What a Nanobody Needs to Hold the Helical Face of YppE

The target is a YppE family protein from Bacillus, possibly one domain of it, and the binder is a nanobody. Residues are numbered sequentially along each chain.

Target sequence: MDNNQLYLDTKQLIQYNQKLSEIFTQIKTANEPADFFGVVKPTADEIWQVLDRWKPQVLDWIKIEKPKYFHPNQIESTCENIQAVSVQAFFPDTKEKRFKELIRSNKYIFDTLIELLEKQEKSQ

Starting nanobody: QVQLVESGGGLVQAGGSLRLSCAASGFTFGINPMYWYRQAPGKEREWVAAIIPSIDRTEYADSVKGRFTISRDNAKNTVYLQMNSLKPEDTAVYYCYVHSSGKYWGQGTQVTVSA

Folding the sequences together gives this model.
Amino acid sequence: MDNNQLYLDTKQLIQYNQKLSEIFTQIKTANEPADFFGVVKPTADEIWQVLDRWKPQVLDWIKIEKPKYFHPNQIESTCENIQAVSVQAFFPDTKEKRFKELIRSNKYIFDTLIELLEKQEKSQ
Amino acid sequence: QVQLVESGGGLVQAGGSLRLSCAASGFTFGINPMYWYRQAPGKEREWVAAIIPSIDRTEYADSVKGRFTISRDNAKNTVYLQMNSLKPEDTAVYYCYVHSSGKYWGQGTQVTVSA
């Protein structure tokens, strides 16, 4: 079990989630969408490749550690949310309220996992 | 497990039409973008069209704009490519693609457009 890779991937996803929020702010200000195949798809693919590695790791960790108030269905939802915002961030007609809700929800899940992993490390 | 199965290819004369289908399974249909790509003999695989549910949009390569239409049927978990006004340069193997817990390609379906 390599919690180090799970920790590093979770940190990377936090950074991507924040970057997507910043991109959306810039896109709304410019009121001009990004080029889909030149910018959007390559960026989304990079993020989703980390998700592909992260999802099975966190689900396996949950099976073993059985943390309170941190459940597989939240992981499934977070993966769907990240996949959506990875594209949505680049389009000014994206509904801002819903986009920001997804960014906040993602951050909460990632921060919670980081906290749980850091507490485990101290207990060992 | 994610599976993509293309169908609907064949031989058609220039100016004709074909409709390709991609039956998908093993993932939550309707969230991830789905794509059509094609590969002509001796050339690299190139994208053709995308359907992007998260922003409710479709995108097309310049070479097919106005002639091809990508669509989907969520009830059948199927993506379509309607190809009209076909040209000999559209001759290729057409592939369906999705990135959903990994990168998945179908086996492809041959489209041959005769002059």

The site combines helix residues, including K41, D45, W48, D52, E80, Q83, V87 and Q88, with loop residues P33, F36, F37, F91, D93 and T94. It is a greasy, aromatic surface edged with charge. In the starting model, the binder's Y35 sits on F36, F37 and K41, its I52 on F36, and its I55 on V87, Q88 and F91. Around them, N32 hydrogen-bonds to Q83, R57 pairs with D93, and H99 hydrogen-bonds to D52. Both the structures and the direction of every binding change are computed predictions, and none has been tested by measurement.

1. Step one made two changes, R57→L + G102→S. Carrying them, the binder is predicted to be impaired in binding relative to the running best, which stayed as it was. R57, in CDR2, had packed on F91 and formed a salt bridge with D93; G102, in CDR3, had offered a backbone hydrogen bond to D52. The model could not place either new residue dependably. Leucine has no charge to answer D93, which may be part of the loss, though the two changes were not separated.

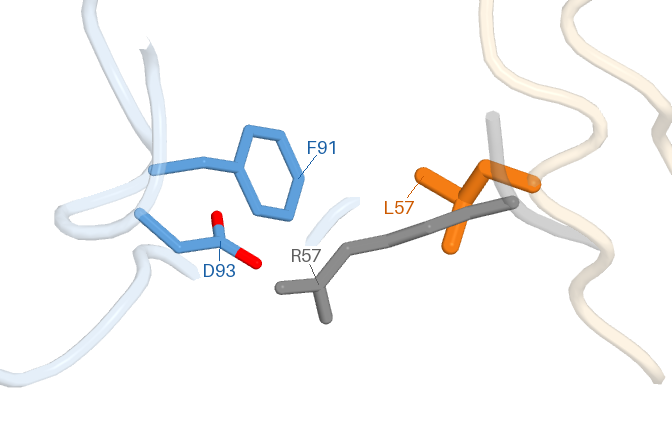
R57→L, with the old side chain in gray and the new one in orange, laid onto the earlier design's pose beside the target's F91 and D93 in blue. These views use one predicted model apiece and draw its polar contacts as dashes; a bond that most other predictions lack is treated as absent in the text.

2. Next came S54→A + S101→K. With both in place, the binder appears, by prediction, to underperform the running best, so neither was kept. S54, in CDR2, had packed on A84 and Q88 and made a backbone hydrogen bond to Q88, while S101, in CDR3, only grazed D52 and K55. Neither replacement had a trustworthy position in the model. Lysine at 101 might be repelled by the target's K55, but the pair cannot be untangled.

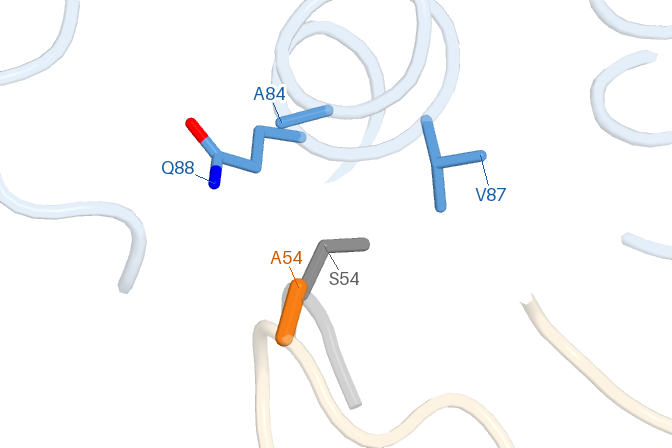
S54→A beside the target's A84, V87 and Q88.

3. Two CDR1 residues changed in this step: N32→D + Y35→R. The variant is thought, on the computed ranking, to leave this binder far less able to bind the target, and the starting design remained the running best. N32 had hydrogen-bonded to Q83, and Y35 had packed on F36, F37 and K41. The new contacts could not be modelled reliably. An arginine at 35 would bring positive charge towards the target's K41 and its aromatic neighbours, a plausible source of trouble.

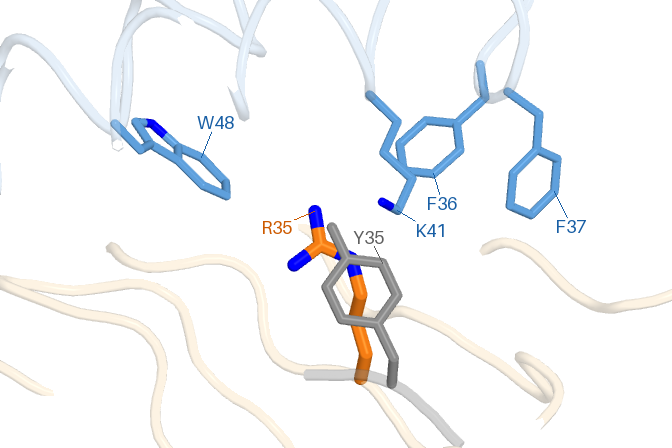
Y35→R beside the target's F36, F37, K41 and W48.

4. This step paired T28→L + I52→Y. Carrying both, the binder is predicted to be severely impaired in binding relative to the running best, and both were dropped. T28, in CDR1, had made only slight contact with E80, whereas I52, in CDR2, had packed on F36. Again the model offered no dependable placement for the new side chains. Tyrosine is much larger than isoleucine and may not fit the space I52 filled, but that remains a guess.

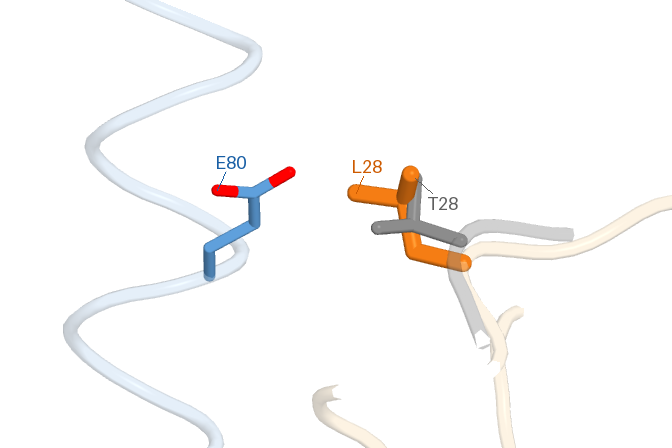
T28→L laid onto the earlier design's pose, beside the target's E80.

5. Both changes here fell in CDR2: A50→L + I55→L. With them in place, the binder appears, by prediction, to outbind the running best, and it took over that role. A50 had barely met F37; L50 packed on both F36 and F37. L55 kept F91 but gave up V87 and Q88. Nearby, the binder's P33 gained F36 and V87, while the hydrogen bonds from N32 to Q83 and from S54 to Q88 disappeared. The extra greasy surface at 50 probably helped, though the changes were tested together.

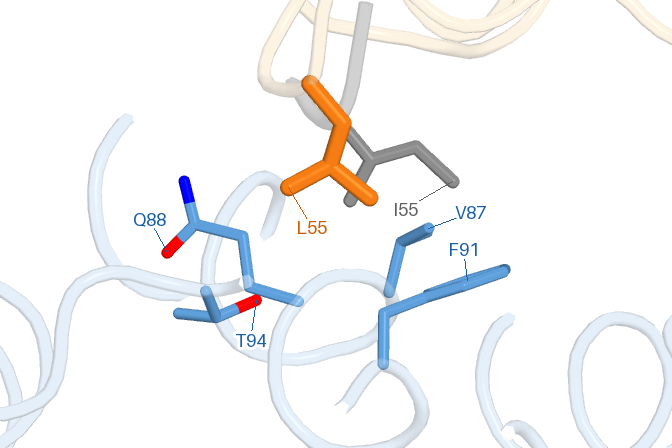
I55→L beside the target's V87, Q88, F91 and T94.

6. Three changes followed: S54→A + S100→L + S101→R. The variant is thought, again by computation, to leave this binder far less able to bind the target, so the step-five design carried on. All three serines had been making light contact: S54 with Q88, S100 with D52 and Q83, S101 with D52. None of the replacements could be positioned with confidence. Leucine cannot satisfy polar neighbours as serine can, which may matter at 100, but the contacts do not show which change did the damage.

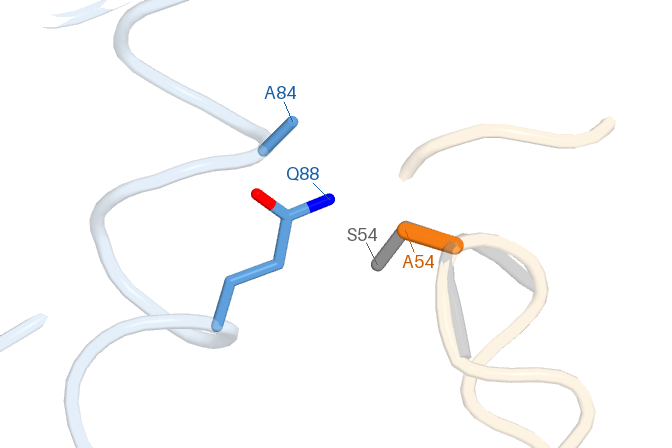
S54→A laid onto the earlier design's pose, beside the target's A84 and Q88.

7. CDR1 took three changes at once: G30→S + P33→I + Y35→I. Carrying them, the binder is predicted to be improved in binding relative to the running best, and all three were carried forward. I33 kept its predecessor's packing on F36 and V87, and I35 kept F36, F37 and K41. S30 now lightly touched E80. Elsewhere, Y97 packed on K41 and K103 formed a salt bridge with D45, while I31 let go of E80 and A84 and H99 lost a hydrogen bond to D45. Isoleucine suits a greasy surface, a likely but unisolated contribution.

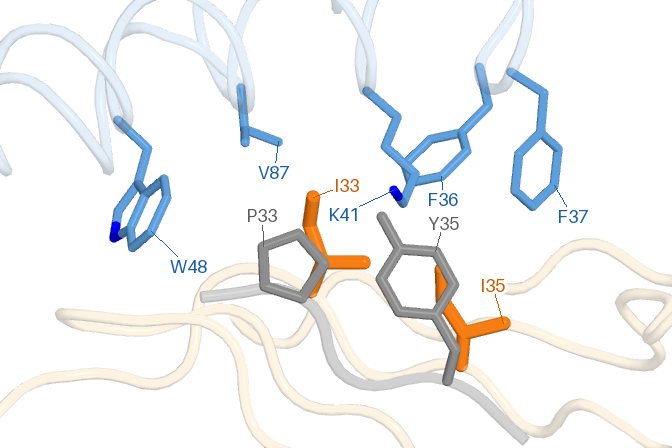
Y35→I and P33→I beside the target's F36, F37, K41, W48 and V87.

8. A single change, L55→I, tested the shape of one greasy side chain. With it in place, the binder appears, by prediction, to roughly match the running best, which was retained. L55 had packed on F91, D93 and T94; I55 held F91 and D93 but not T94. S101 gained a backbone hydrogen bond to Q83, and I52 lost V87. The two side chains are equally large and equally greasy, which fits so small a difference.

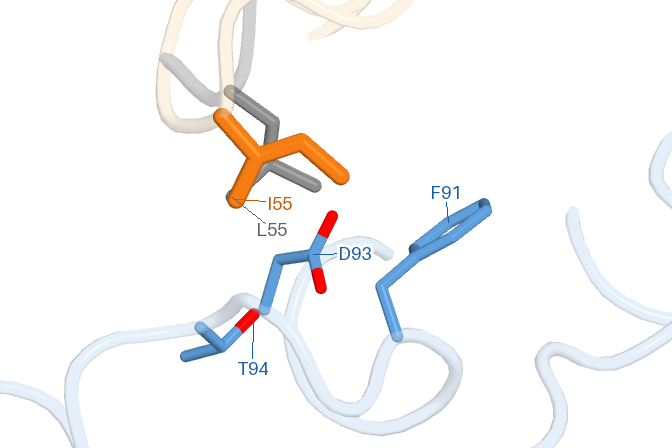
L55→I beside the target's F91, D93 and T94.

9. This step combined I33→M + S54→A + S100→T. The variant is thought, by the model's reckoning, to leave this binder far less able to bind the target, and the running best stood. I33 had packed on F36 and V87, while S54 and S100 had only brushed Q88 and Q83. No reliable arrangement emerged for the replacements. Methionine is more flexible than isoleucine and may pack less firmly, but three simultaneous changes leave the cause open.

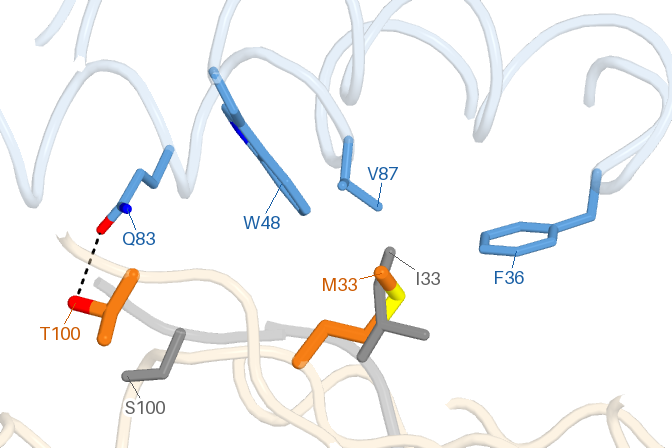
I33→M and S100→T beside the target's F36, W48, Q83 and V87.

10. The next trio was I35→L + L50→P + E59→K. Carrying it, the binder is predicted to be severely impaired in binding relative to the running best, and none of it was kept. I35 had packed on F36, F37 and K41, L50 on F36 and F37, and E59 had lightly touched F36. The replacements had no dependable modelled contacts. Proline is stiff and smaller than leucine, so it may have disturbed the loop at 50; the contacts cannot confirm this.

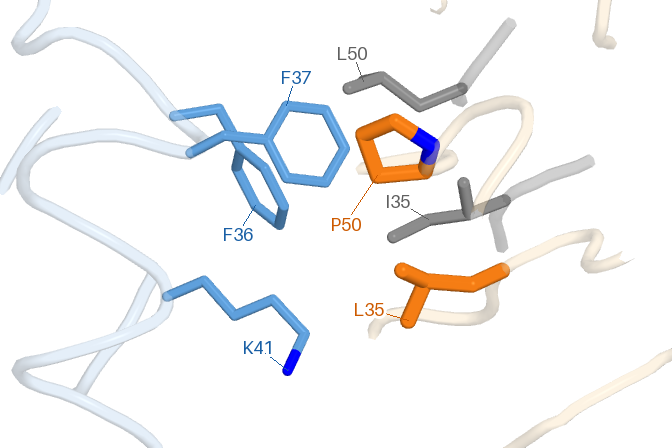
I35→L and L50→P beside the target's F36, F37 and K41.

11. Two changes came together here, I35→A + G102→M. With both in place, the binder appears, by prediction, to underperform the running best by a wide margin, and the step-seven design stayed in front. I35 had covered F36, F37 and K41, while G102 had only skimmed W48. Neither new side chain could be placed securely. Alanine is probably too small to cover what isoleucine covered, although the bulky methionine at 102 may share the blame.

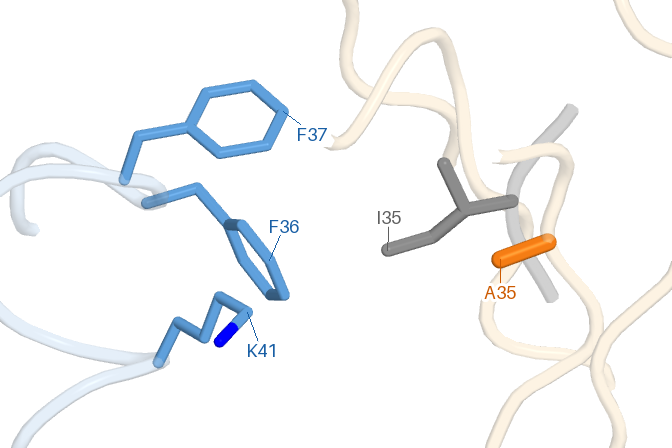
I35→A beside the target's F36, F37 and K41.

12. One CDR1 residue changed: F29→D. The variant is thought, on the computed ranking, to leave this binder better able to bind the target, and it became the running best. F29 had packed on E80; D29 instead places negative charge near that negative residue, normally a drawback. Elsewhere, N32 packed on Q83, I33 added W48, and S54 hydrogen-bonded to Q88, while I35 lost F36. Those gains may outweigh the charge clash, but the contacts do not explain how aspartate brought them about.

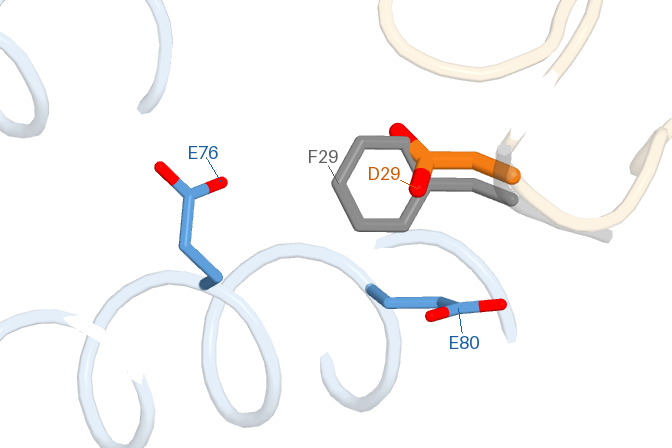
F29→D beside the target's E76 and E80.

13. This step made L55→F + S101→N. Carrying both, the binder is predicted to be severely impaired in binding relative to the running best, so both were discarded. Their own contacts looked richer: F55 packed on F91, D93 and T94, and N101 hydrogen-bonded to Q83. But S30 lost a hydrogen bond to E80, N32 its packing on Q83, and S54 its hydrogen bond to Q88. The larger phenylalanine may have pushed the fit out of register, though the asparagine could also have contributed.

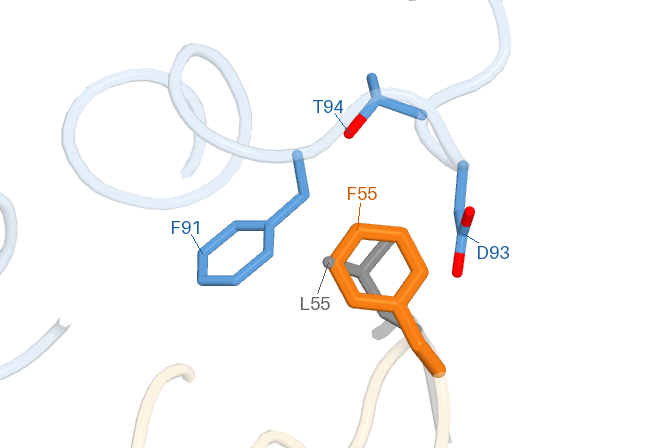
L55→F beside the target's F91, D93 and T94.

14. Three positions changed together: I35→V + S54→Q + S100→Y. With these in place, the binder appears, by prediction, to underperform the running best by far, and the step-twelve design was kept. V35 merely grazed F37, where I35 had packed on F37 and K41. Q54 preserved the hydrogen bond to Q88, and Y100 touched Q83 as lightly as serine had. S30 lost its hydrogen bonds to E80, and H99 its packing on Q83. Valine's smaller size may explain the weaker contact at 35.

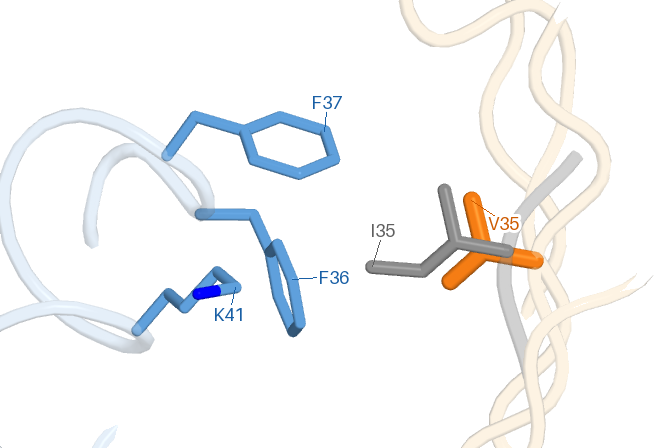
I35→V beside the target's F36, F37 and K41.

15. A single change, R57→K, swapped one positive residue for another. The variant is thought, by prediction, to leave this binder less able to bind the target, and arginine was retained. R57 had packed on the target's P33 and F91. K57 kept F91 and gained a salt bridge with D93, but lost P33, while S30 lost a hydrogen bond to E80. Arginine's broad, flat end may suit this surface better than lysine's slim one, so charge alone seems insufficient.

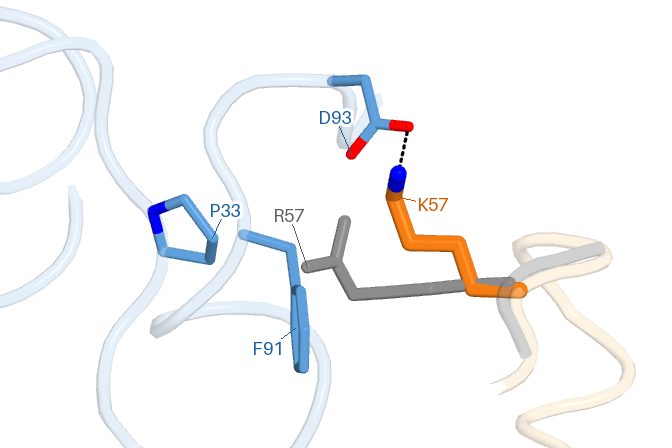
R57→K beside the target's P33, F91 and D93.

16. The step brought N32→Y + L50→I + L55→N. Carrying all three, the binder is predicted to be severely impaired in binding relative to the running best, which again stood. N32 had packed on Q83, L50 on F36 and F37, and L55 on F91 and T94. None of the new side chains settled into a dependable pose. Asparagine is polar and a poor substitute for leucine against F91, a reasonable suspicion that this combination cannot prove.

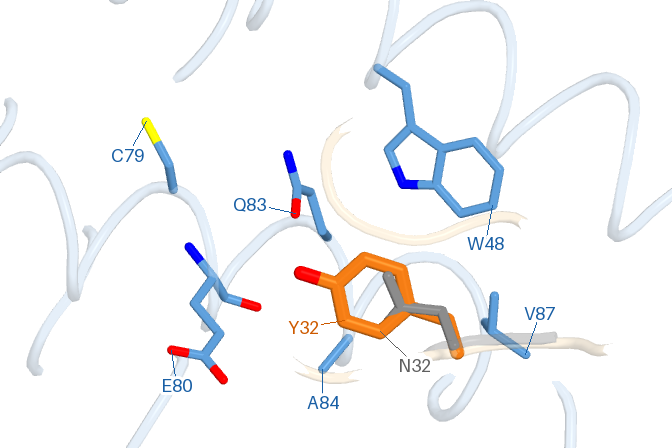
N32→Y laid onto the earlier design's pose, beside the target's W48, C79, E80, Q83, A84 and V87.

The overall best is the design from step twelve, predicted to bind far better than the start. It carries F29→D + G30→S + P33→I + Y35→I + A50→L + I55→L.

Final nanobody: QVQLVESGGGLVQAGGSLRLSCAASGFTDSINIMIWYRQAPGKEREWVALIIPSLDRTEYADSVKGRFTISRDNAKNTVYLQMNSLKPEDTAVYYCYVHSSGKYWGQGTQVTVSA

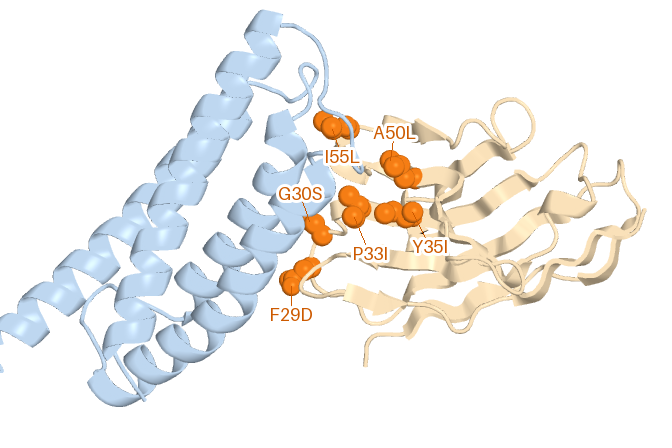
The whole final complex, with the target in pale blue, the binder in pale orange and the side chains that differ from the start as orange spheres.

What the predictions favor is a greasy centre with a well-matched polar rim. Positions 33, 35, 50 and 52 carry the centre, against F36, F37, W48, V87 and F91. Isoleucine at 33 and 35 and leucine at 50 belong to the best design. Every later substitute at those three positions fared worse, though always alongside other changes. At 55, leucine and isoleucine look interchangeable, while phenylalanine and asparagine came with large predicted losses in mixed sets.

Around the rim, the predictions favor arginine at 57, where lysine alone was worse, and serine at 54, near Q88, although its replacements were never tested alone. S30 hydrogen-bonds to E80 and K103 pairs with D45, so both seem worth keeping. Aspartate at 29 is favored despite its nearness to E80, for reasons the contacts leave unclear. The changes to avoid are positive charge at 35 near K41, shrinking the side chain there, and bulk or charge at 100 to 102; each is a caution drawn from combined changes. A new contact is no guarantee either: at 55 and 57, variants that gained one were still predicted to bind less well.